Engineer: The target is an archaeal ArnR1-like winged helix-turn-helix domain-containing protein: MDSSLEQVLGDDEINNLIITVLSDMNAMIIFNQISNSSINSEKVYFYISDAVTKKDYEAGLNKLVKLGMIRLEQDEISLTYKAIQVGNYIRNNL

The starting design is a 93-residue minibinder: SEDEEDEELDKAFEKAAKKALETGNLEEFVKIFKKTKDEKKQRNGIKIFFKEAIKYLEDRGKKDAAKKLKKMSKTELNLDSVRLAYLYVRAVL

Where do they meet?

Analyst: Binder helices 4 and 5 and their connecting loop cover the target's Met25, Met28, Ile29, Asn32 and Gln33. Helix 4 and the loop also reach target Ile48 and Ala51, while helix 5 reaches target Ile90, Arg91 and Leu94. All structures and outcomes here are computed, with no experimental check. Each round makes replacements in the baseline, the best binder so far, and is compared with it.

Engineer: Round 1 changes threonine 75 to serine, arginine 83 to leucine and valine 89 to isoleucine. Thr75 hydrogen-bonds to target Gln33 and touches Ile48, Arg83 lies against target Ile90, Arg91 and Leu94, and Val89 has no stable contact. Are these worth keeping?

Analyst: No, predicted binding declines sharply. No reliable bound arrangement emerges, so contacts cannot explain why.

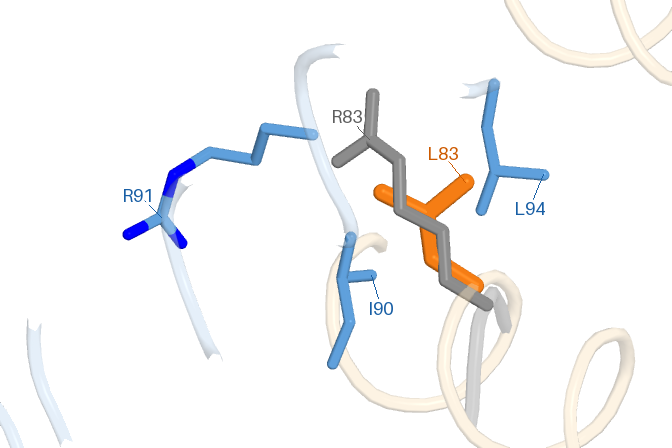
Arginine 83 to leucine, with the old side chain gray, the new one orange, and target Ile90, Arg91 and Leu94 blue. Throughout, dashed lines are the polar contacts of just the one model drawn; a bond that most other predictions lack is treated as absent in the text.

Engineer: Round 2 changes methionine 72 to threonine and alanine 85 to methionine. Met72 rests on target Met28, Ile29 and Asn32, and Ala85 grazes Met28. Is affinity intact?

Analyst: No, predicted affinity drops steeply, and the binder's placement is uncertain. Threonine may be too short for this largely hydrophobic patch, or the new methionine may crowd it.

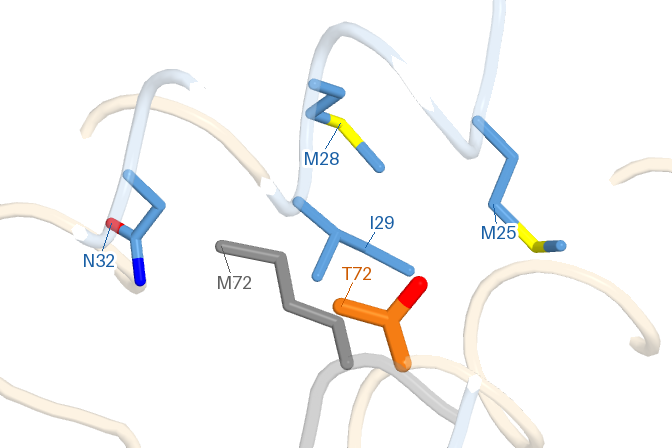
Methionine 72 to threonine, beside target Met25, Met28, Ile29 and Asn32.

Engineer: Round 3 changes leucine 26 to asparagine, lysine 68 to valine and asparagine 78 to aspartate. Lys68 contacts target Met25, while Leu26 and Asn78 brush target Leu94 and Asn32 respectively. Is this favourable?

Analyst: No, it is predicted to be strongly unfavourable. Without a dependable complex, the cause stays open.

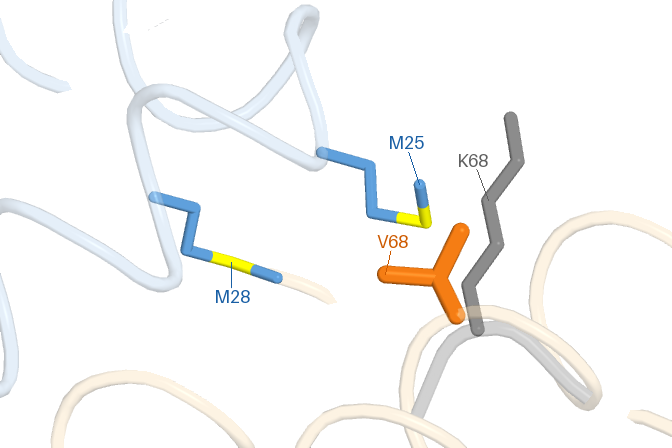
Lysine 68 to valine, beside target Met25 and Met28.

Engineer: Round 4 changes leucine 77 to serine, arginine 83 to glutamine and alanine 85 to leucine. Leu77 skims target Asn32, Arg83 covers the target's Ile90 patch, and Ala85 grazes target Met28. Tighter, looser or the same?

Analyst: Much looser, by prediction, with no clear docking. Enlarging Ala85 or losing Arg83 could be responsible, but neither is tested alone.

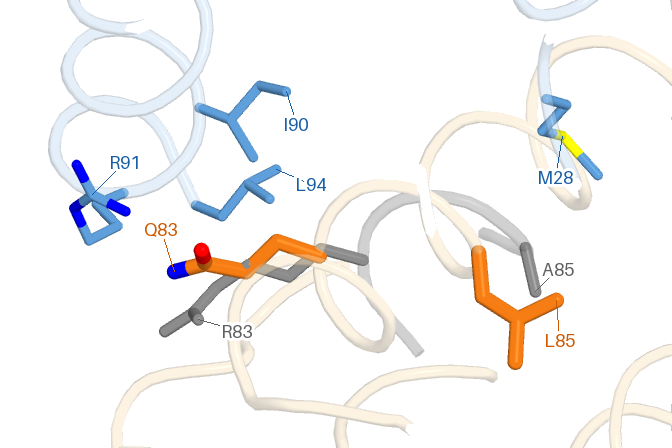
Arginine 83 to glutamine and alanine 85 to leucine, with target Met28, Ile90, Arg91 and Leu94.

Engineer: Round 5 changes arginine 83 to phenylalanine, leucine 84 to methionine and tyrosine 86 to lysine. These helix 5 residues meet the target's Ile90 patch, Asn32 and Leu94 respectively. What do you anticipate?

Analyst: A large decline in predicted binding. Phe83 keeps arginine's partners, and Met84 shifts to target Met28, Phe31 and Ile90. However, Lys86 only brushes target Asn93 and Leu94, and binder Leu87 leaves Leu94. Poorer cover of that hydrophobic side chain may contribute.

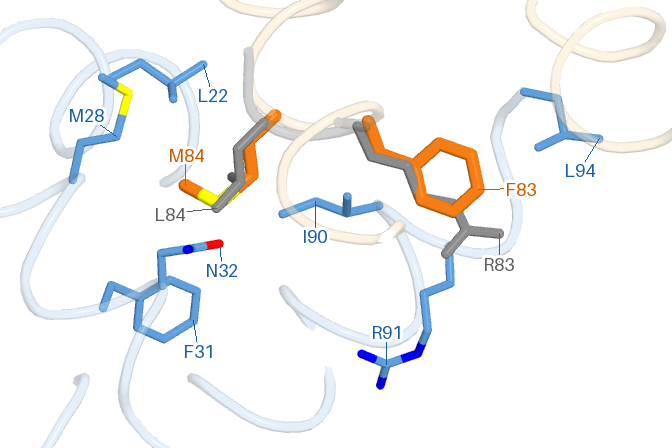
Leucine 84 to methionine and arginine 83 to phenylalanine, with target Met28, Phe31, Asn32, Ile90 and Leu94.

Engineer: Round 6 changes glutamate 76 to glutamine and alanine 91 to lysine. In the loop, Glu76's backbone hydrogen-bonds to target Asn32 and Gln33, while Ala91 just reaches target Leu22. Are these worth adopting?

Analyst: Yes, predicted binding improves, and this becomes the baseline. Gln76 keeps the backbone bonds, and binder Lys91 lies against target Leu22 and Ser23. Binder Lys71 gains a hydrogen bond to target Asn26 and contact with Ile29 and Val52, though Thr75 loses its bond to target Gln33. Lys91's long chain plausibly extends the interface, but either replacement could be responsible.

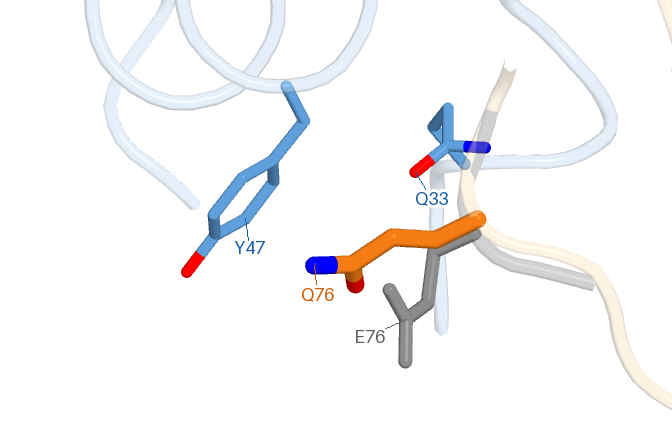
Glutamate 76 to glutamine, beside target Gln33 and Tyr47.

Engineer: Round 7 changes leucine 77 to methionine, serine 81 to asparagine and leucine 87 to isoleucine. Leu77 skims target Asn32, Ser81 hydrogen-bonds to it, and Leu87 contacts target Ile90 and Leu94. Does affinity hold?

Analyst: No, computed affinity falls sharply, leaving no trustworthy placement. Asparagine may fit poorly in serine's space, or isoleucine's branching may disturb helix 5.

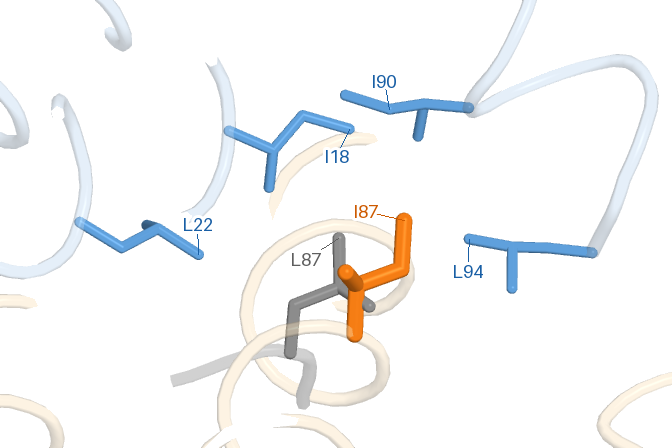
Leucine 87 to isoleucine, among target Ile18, Leu22, Ile90 and Leu94.

Engineer: Round 8 changes serine 1 to asparagine and aspartate 3 to glutamate. Neither has a lasting target contact. Is this favourable?

Analyst: It is predicted to be neutral, so the baseline stays. The new residues also make no stable contact, which probably explains it.

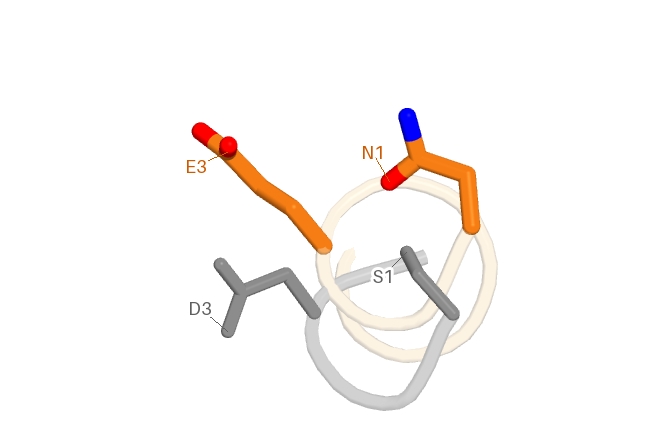
Serine 1 to asparagine and aspartate 3 to glutamate, with no target residue close enough to draw.

Engineer: Round 9 changes lysine 71 to histidine, lysine 74 to glycine and leucine 87 to isoleucine. Lys71 bonds to target Asn26 and touches Ile29, Ala51 and Val52. Lys74 grazes target Asp50, and Leu87 meets target Ile90 and Leu94. Your verdict?

Analyst: Much looser in the prediction. His71 keeps only target Ala51 and Gly74 has no stable contact, although Ile87 adds target Leu22. Binder Met72 also loses target Met25, so helix 4 may sit less well, perhaps destabilised by glycine.

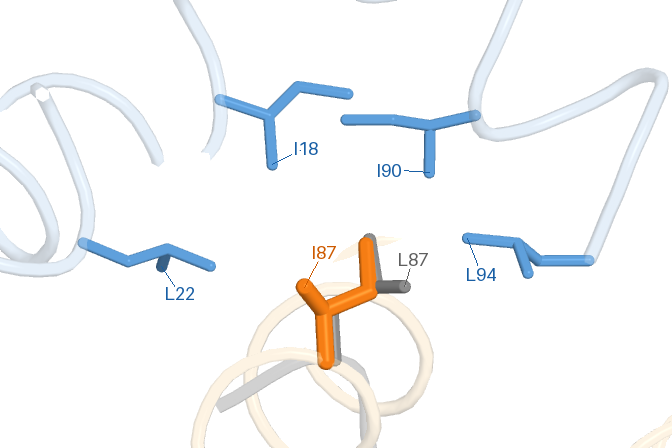
Leucine 87 to isoleucine, with target Ile18, Leu22, Ile90 and Leu94.

Engineer: Round 10 changes lysine 71 to serine, threonine 75 to glycine and arginine 83 to proline. Lys71 bridges target Asn26 and Val52, Thr75 touches target Ile48, and Arg83 covers the target's Ile90 patch. What do you expect?

Analyst: A steep decline in predicted binding, with no settled complex. Proline probably disrupts helix 5, and the other replacements remove packing surface.

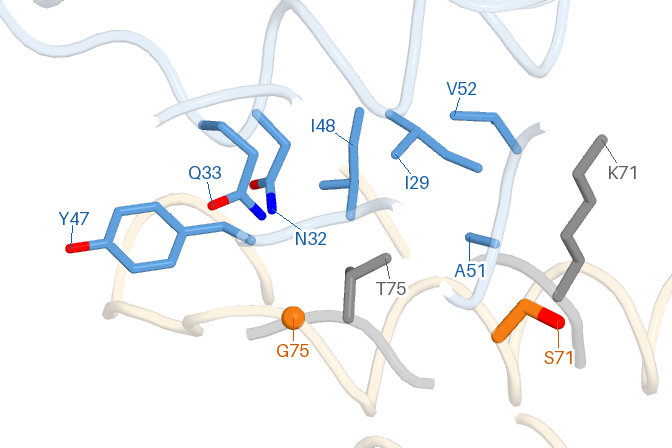
Lysine 71 to serine and threonine 75 to glycine, near target Ile29, Gln33, Ile48, Ala51 and Val52.

Engineer: Round 11 changes leucine 69 to phenylalanine and serine 81 to glycine. Leu69 brushes target Met25, and Ser81 hydrogen-bonds to target Asn32. Are these worth keeping?

Analyst: No, predicted binding declines. Phe69 settles against target Met25 and Met28, but Gly81 loses the hydrogen bond, and binder Lys71 leaves target Asn26, Ile29 and Val52. Losing serine's hydroxyl may outweigh the added packing.

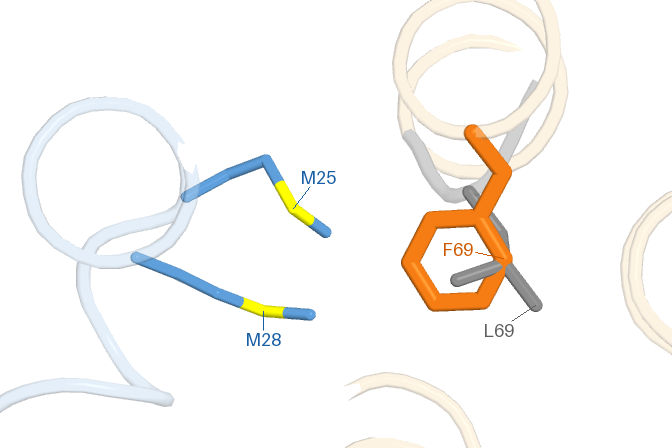
Leucine 69 to phenylalanine, beside target Met25 and Met28.

Engineer: Round 12 changes lysine 68 to methionine, methionine 72 to glutamate and tyrosine 88 to tryptophan. All touch target Met25. Met72 and Tyr88 also meet target Met28, and Met72 reaches target Ile29 and Asn32. Is affinity preserved?

Analyst: No, predicted affinity drops greatly. Met68 keeps its contact, Trp88 hydrogen-bonds to the backbone of target Leu22, and Glu72 bonds to target Asn32 but loses Met28. Placing a charge on a hydrophobic patch likely costs more than those bonds return.

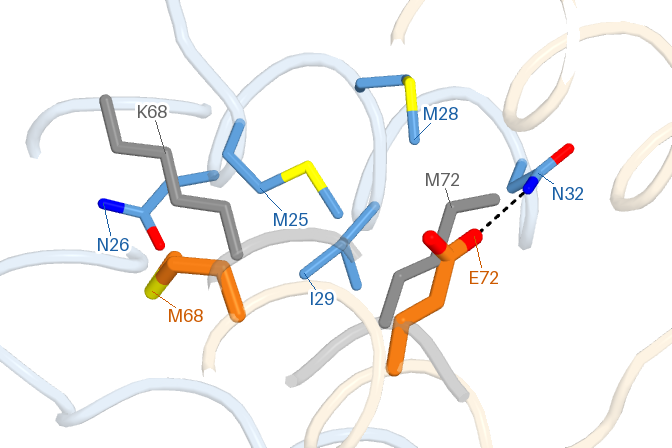
Methionine 72 to glutamate and lysine 68 to methionine, with target Met25, Met28, Ile29 and Asn32.

Engineer: Round 13 changes arginine 83 to tyrosine and leucine 87 to valine. Both contact target Ile90 and Leu94, and Arg83 also meets target Arg91. Is this favourable?

Analyst: No, it is predicted to be unfavourable. Tyr83 trades target Arg91 for Asn93, and Val87 moves to target Leu22. Binder Asp80, Leu84 and Tyr86 lose their former packing, suggesting that helix 5 shifts to a poorer fit despite new contacts elsewhere.

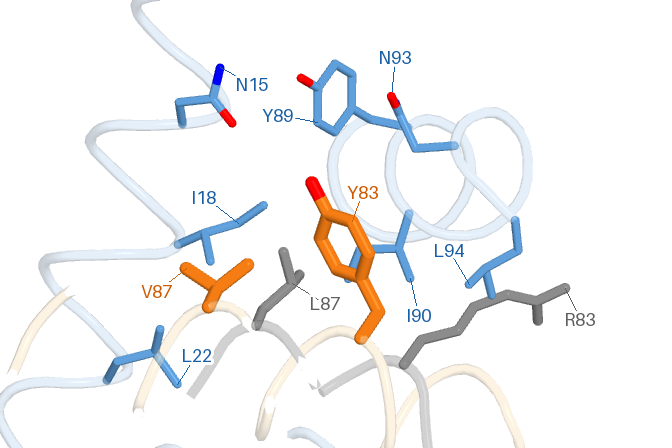
Arginine 83 to tyrosine and leucine 87 to valine, near target Leu22, Ile90, Asn93 and Leu94.

Engineer: Round 14 changes glutamate 5 to lysine, lysine 34 to aspartate and glutamine 76 to proline. Only Gln76 has stable contacts, through its backbone to target Asn32 and Gln33. Tighter, looser or the same?

Analyst: Tighter, by prediction, and all three enter the baseline. Pro76 keeps the backbone bonds and adds packing against target Gln33 and Tyr47, while Lys5 and Asp34 stay off the interface. Proline's ring may supply surface and stiffen the loop, making it the likeliest contributor, though it is not isolated.

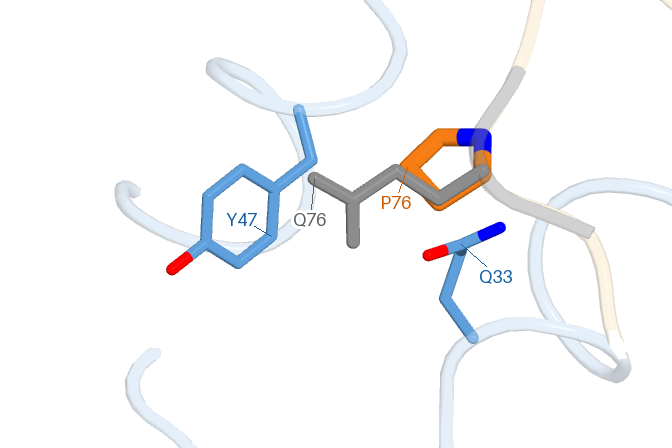
Glutamine 76 to proline, beside target Gln33 and Tyr47.

Engineer: Round 15 changes lysine 68 to phenylalanine and leucine 77 to asparagine. Lys68 rests on target Met25, and Leu77 skims target Asn32. What do you anticipate?

Analyst: Essentially no change in predicted binding, so neither is kept. Phe68 adds target Met28 and Ile29, and Asn77 hydrogen-bonds to target Asn32, but binder Lys71 leaves target Asn26, Ile29 and Val52. Gains and losses may cancel.

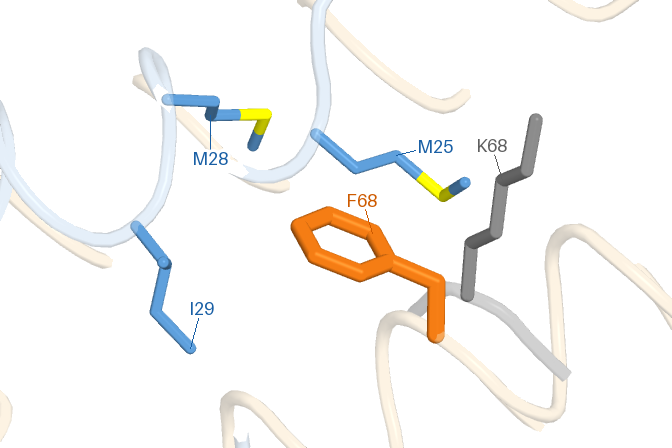
Lysine 68 to phenylalanine, beside target Met25, Met28 and Ile29.

Engineer: Round 16 changes glutamate 8 to lysine, asparagine 25 to aspartate and glutamate 27 to lysine. None consistently touches the target. Are these worth adopting?

Analyst: Not especially; predicted binding barely changes, and the baseline stands. The new residues remain off the interface, which is probably why, although binder Lys71 loses target Val52.

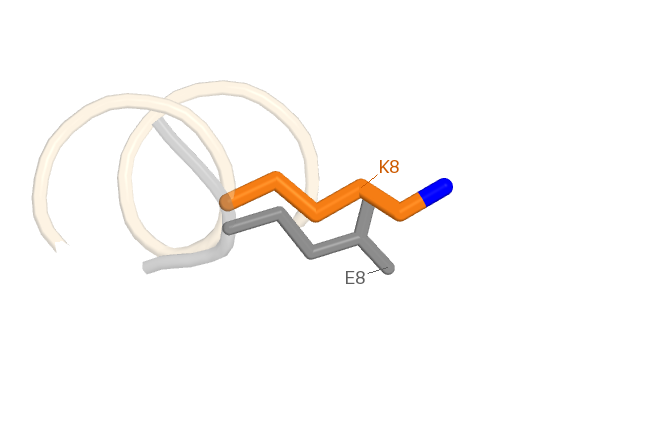
Glutamate 8 to lysine, with no target residue close enough to draw.

Engineer: Round 17 changes proline 76 to glycine, arginine 83 to leucine and lysine 91 to alanine. Pro76 engages target Asn32, Gln33 and Tyr47, Arg83 covers the target's Ile90 patch, and Lys91 meets target Leu22 and Ser23. Is affinity intact?

Analyst: No, predicted affinity drops sharply, and the binder cannot be placed reliably. Trimming side chains across the interface may remove too much support at once.

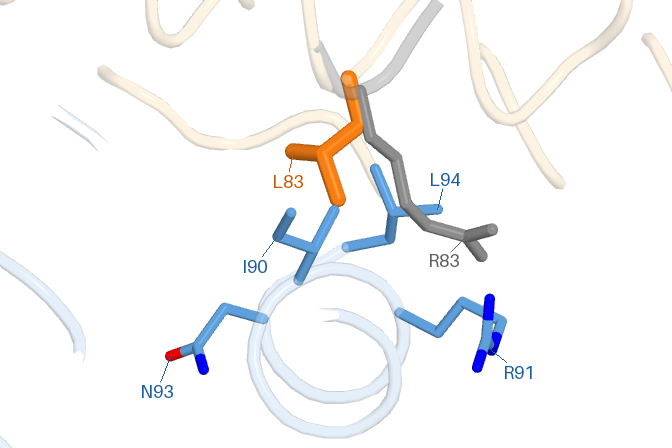
Arginine 83 to leucine, near target Ile90, Arg91, Asn93 and Leu94.

Engineer: Round 18 changes proline 76 to serine and lysine 91 to asparagine. Pro76 sits against target Gln33 and Tyr47, and Lys91 against target Leu22 and Ser23. Is this favourable?

Analyst: No, the prediction is unfavourable. Ser76 retains the backbone bonds without the packing, and Asn91 only grazes target Ile19 and Leu22. This suggests that side-chain packing matters at one or both positions.

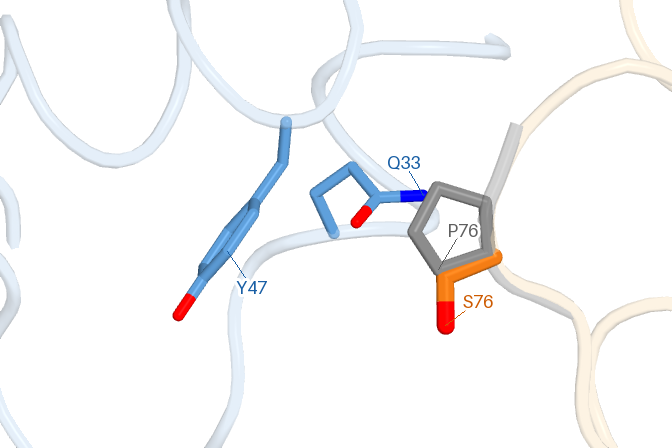
Proline 76 to serine, beside target Gln33 and Tyr47.

Engineer: Round 19 changes lysine 68 to arginine, leucine 77 to aspartate and tyrosine 86 to serine. Lys68 contacts target Met25, Leu77 skims target Asn32, and Tyr86 covers target Leu94. Your verdict?

Analyst: Much looser, as modelled. Arg68 keeps its partner, but Asp77 and Ser86 have no stable contacts, and binder Lys71 leaves target Asn26, Ile29 and Val52. That same shift is tolerated in round 15, so uncovering target Leu94 or charging the loop may matter more.

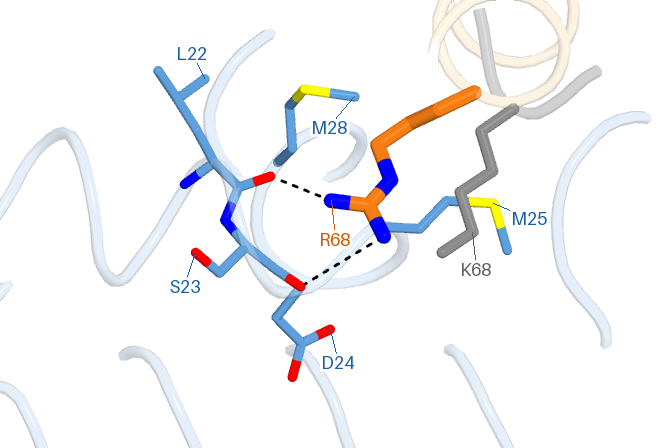
Lysine 68 to arginine, near target Leu22, Asp24, Met25 and Met28.

Engineer: Which design is best overall?

Analyst: The round 14 baseline, predicted to bind far better than the start. It carries glutamate 5 to lysine, lysine 34 to aspartate, glutamate 76 to proline and alanine 91 to lysine: SEDEKDEELDKAFEKAAKKALETGNLEEFVKIFDKTKDEKKQRNGIKIFFKEAIKYLEDRGKKDAAKKLKKMSKTPLNLDSVRLAYLYVRKVL

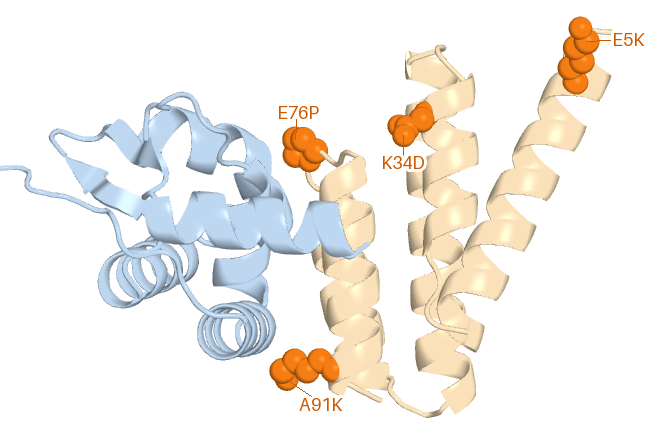
The final complex, with the target pale blue, the binder pale orange and side chains that differ from the start as orange spheres.

Engineer: What does this target want from a binder?

Analyst: The predictions favour hydrophobic cover on two patches: binder Met72 and Tyr88 over target Met25 and Met28, and binder Tyr86, Leu87 and the long chain of Arg83 over the target's Ile90 and Leu94 region. They favour small, polar Ser81 bonding to target Asn32, with binder Leu84 alongside and Asp80 forming a salt bridge to target Arg91. At the edges, they favour Pro76 against target Gln33 and Tyr47, and long side chains, with Lys71 reaching target Asn26 and Lys91 reaching target Leu22.

They disfavour designs that replace Arg83 or Ser81, shorten or charge position 72, enlarge Ala85, remove the ring at 86, or put isoleucine or valine at 87. Replacements confined to positions off the interface make little difference. Because every round combines replacements, each single-position preference remains an inference.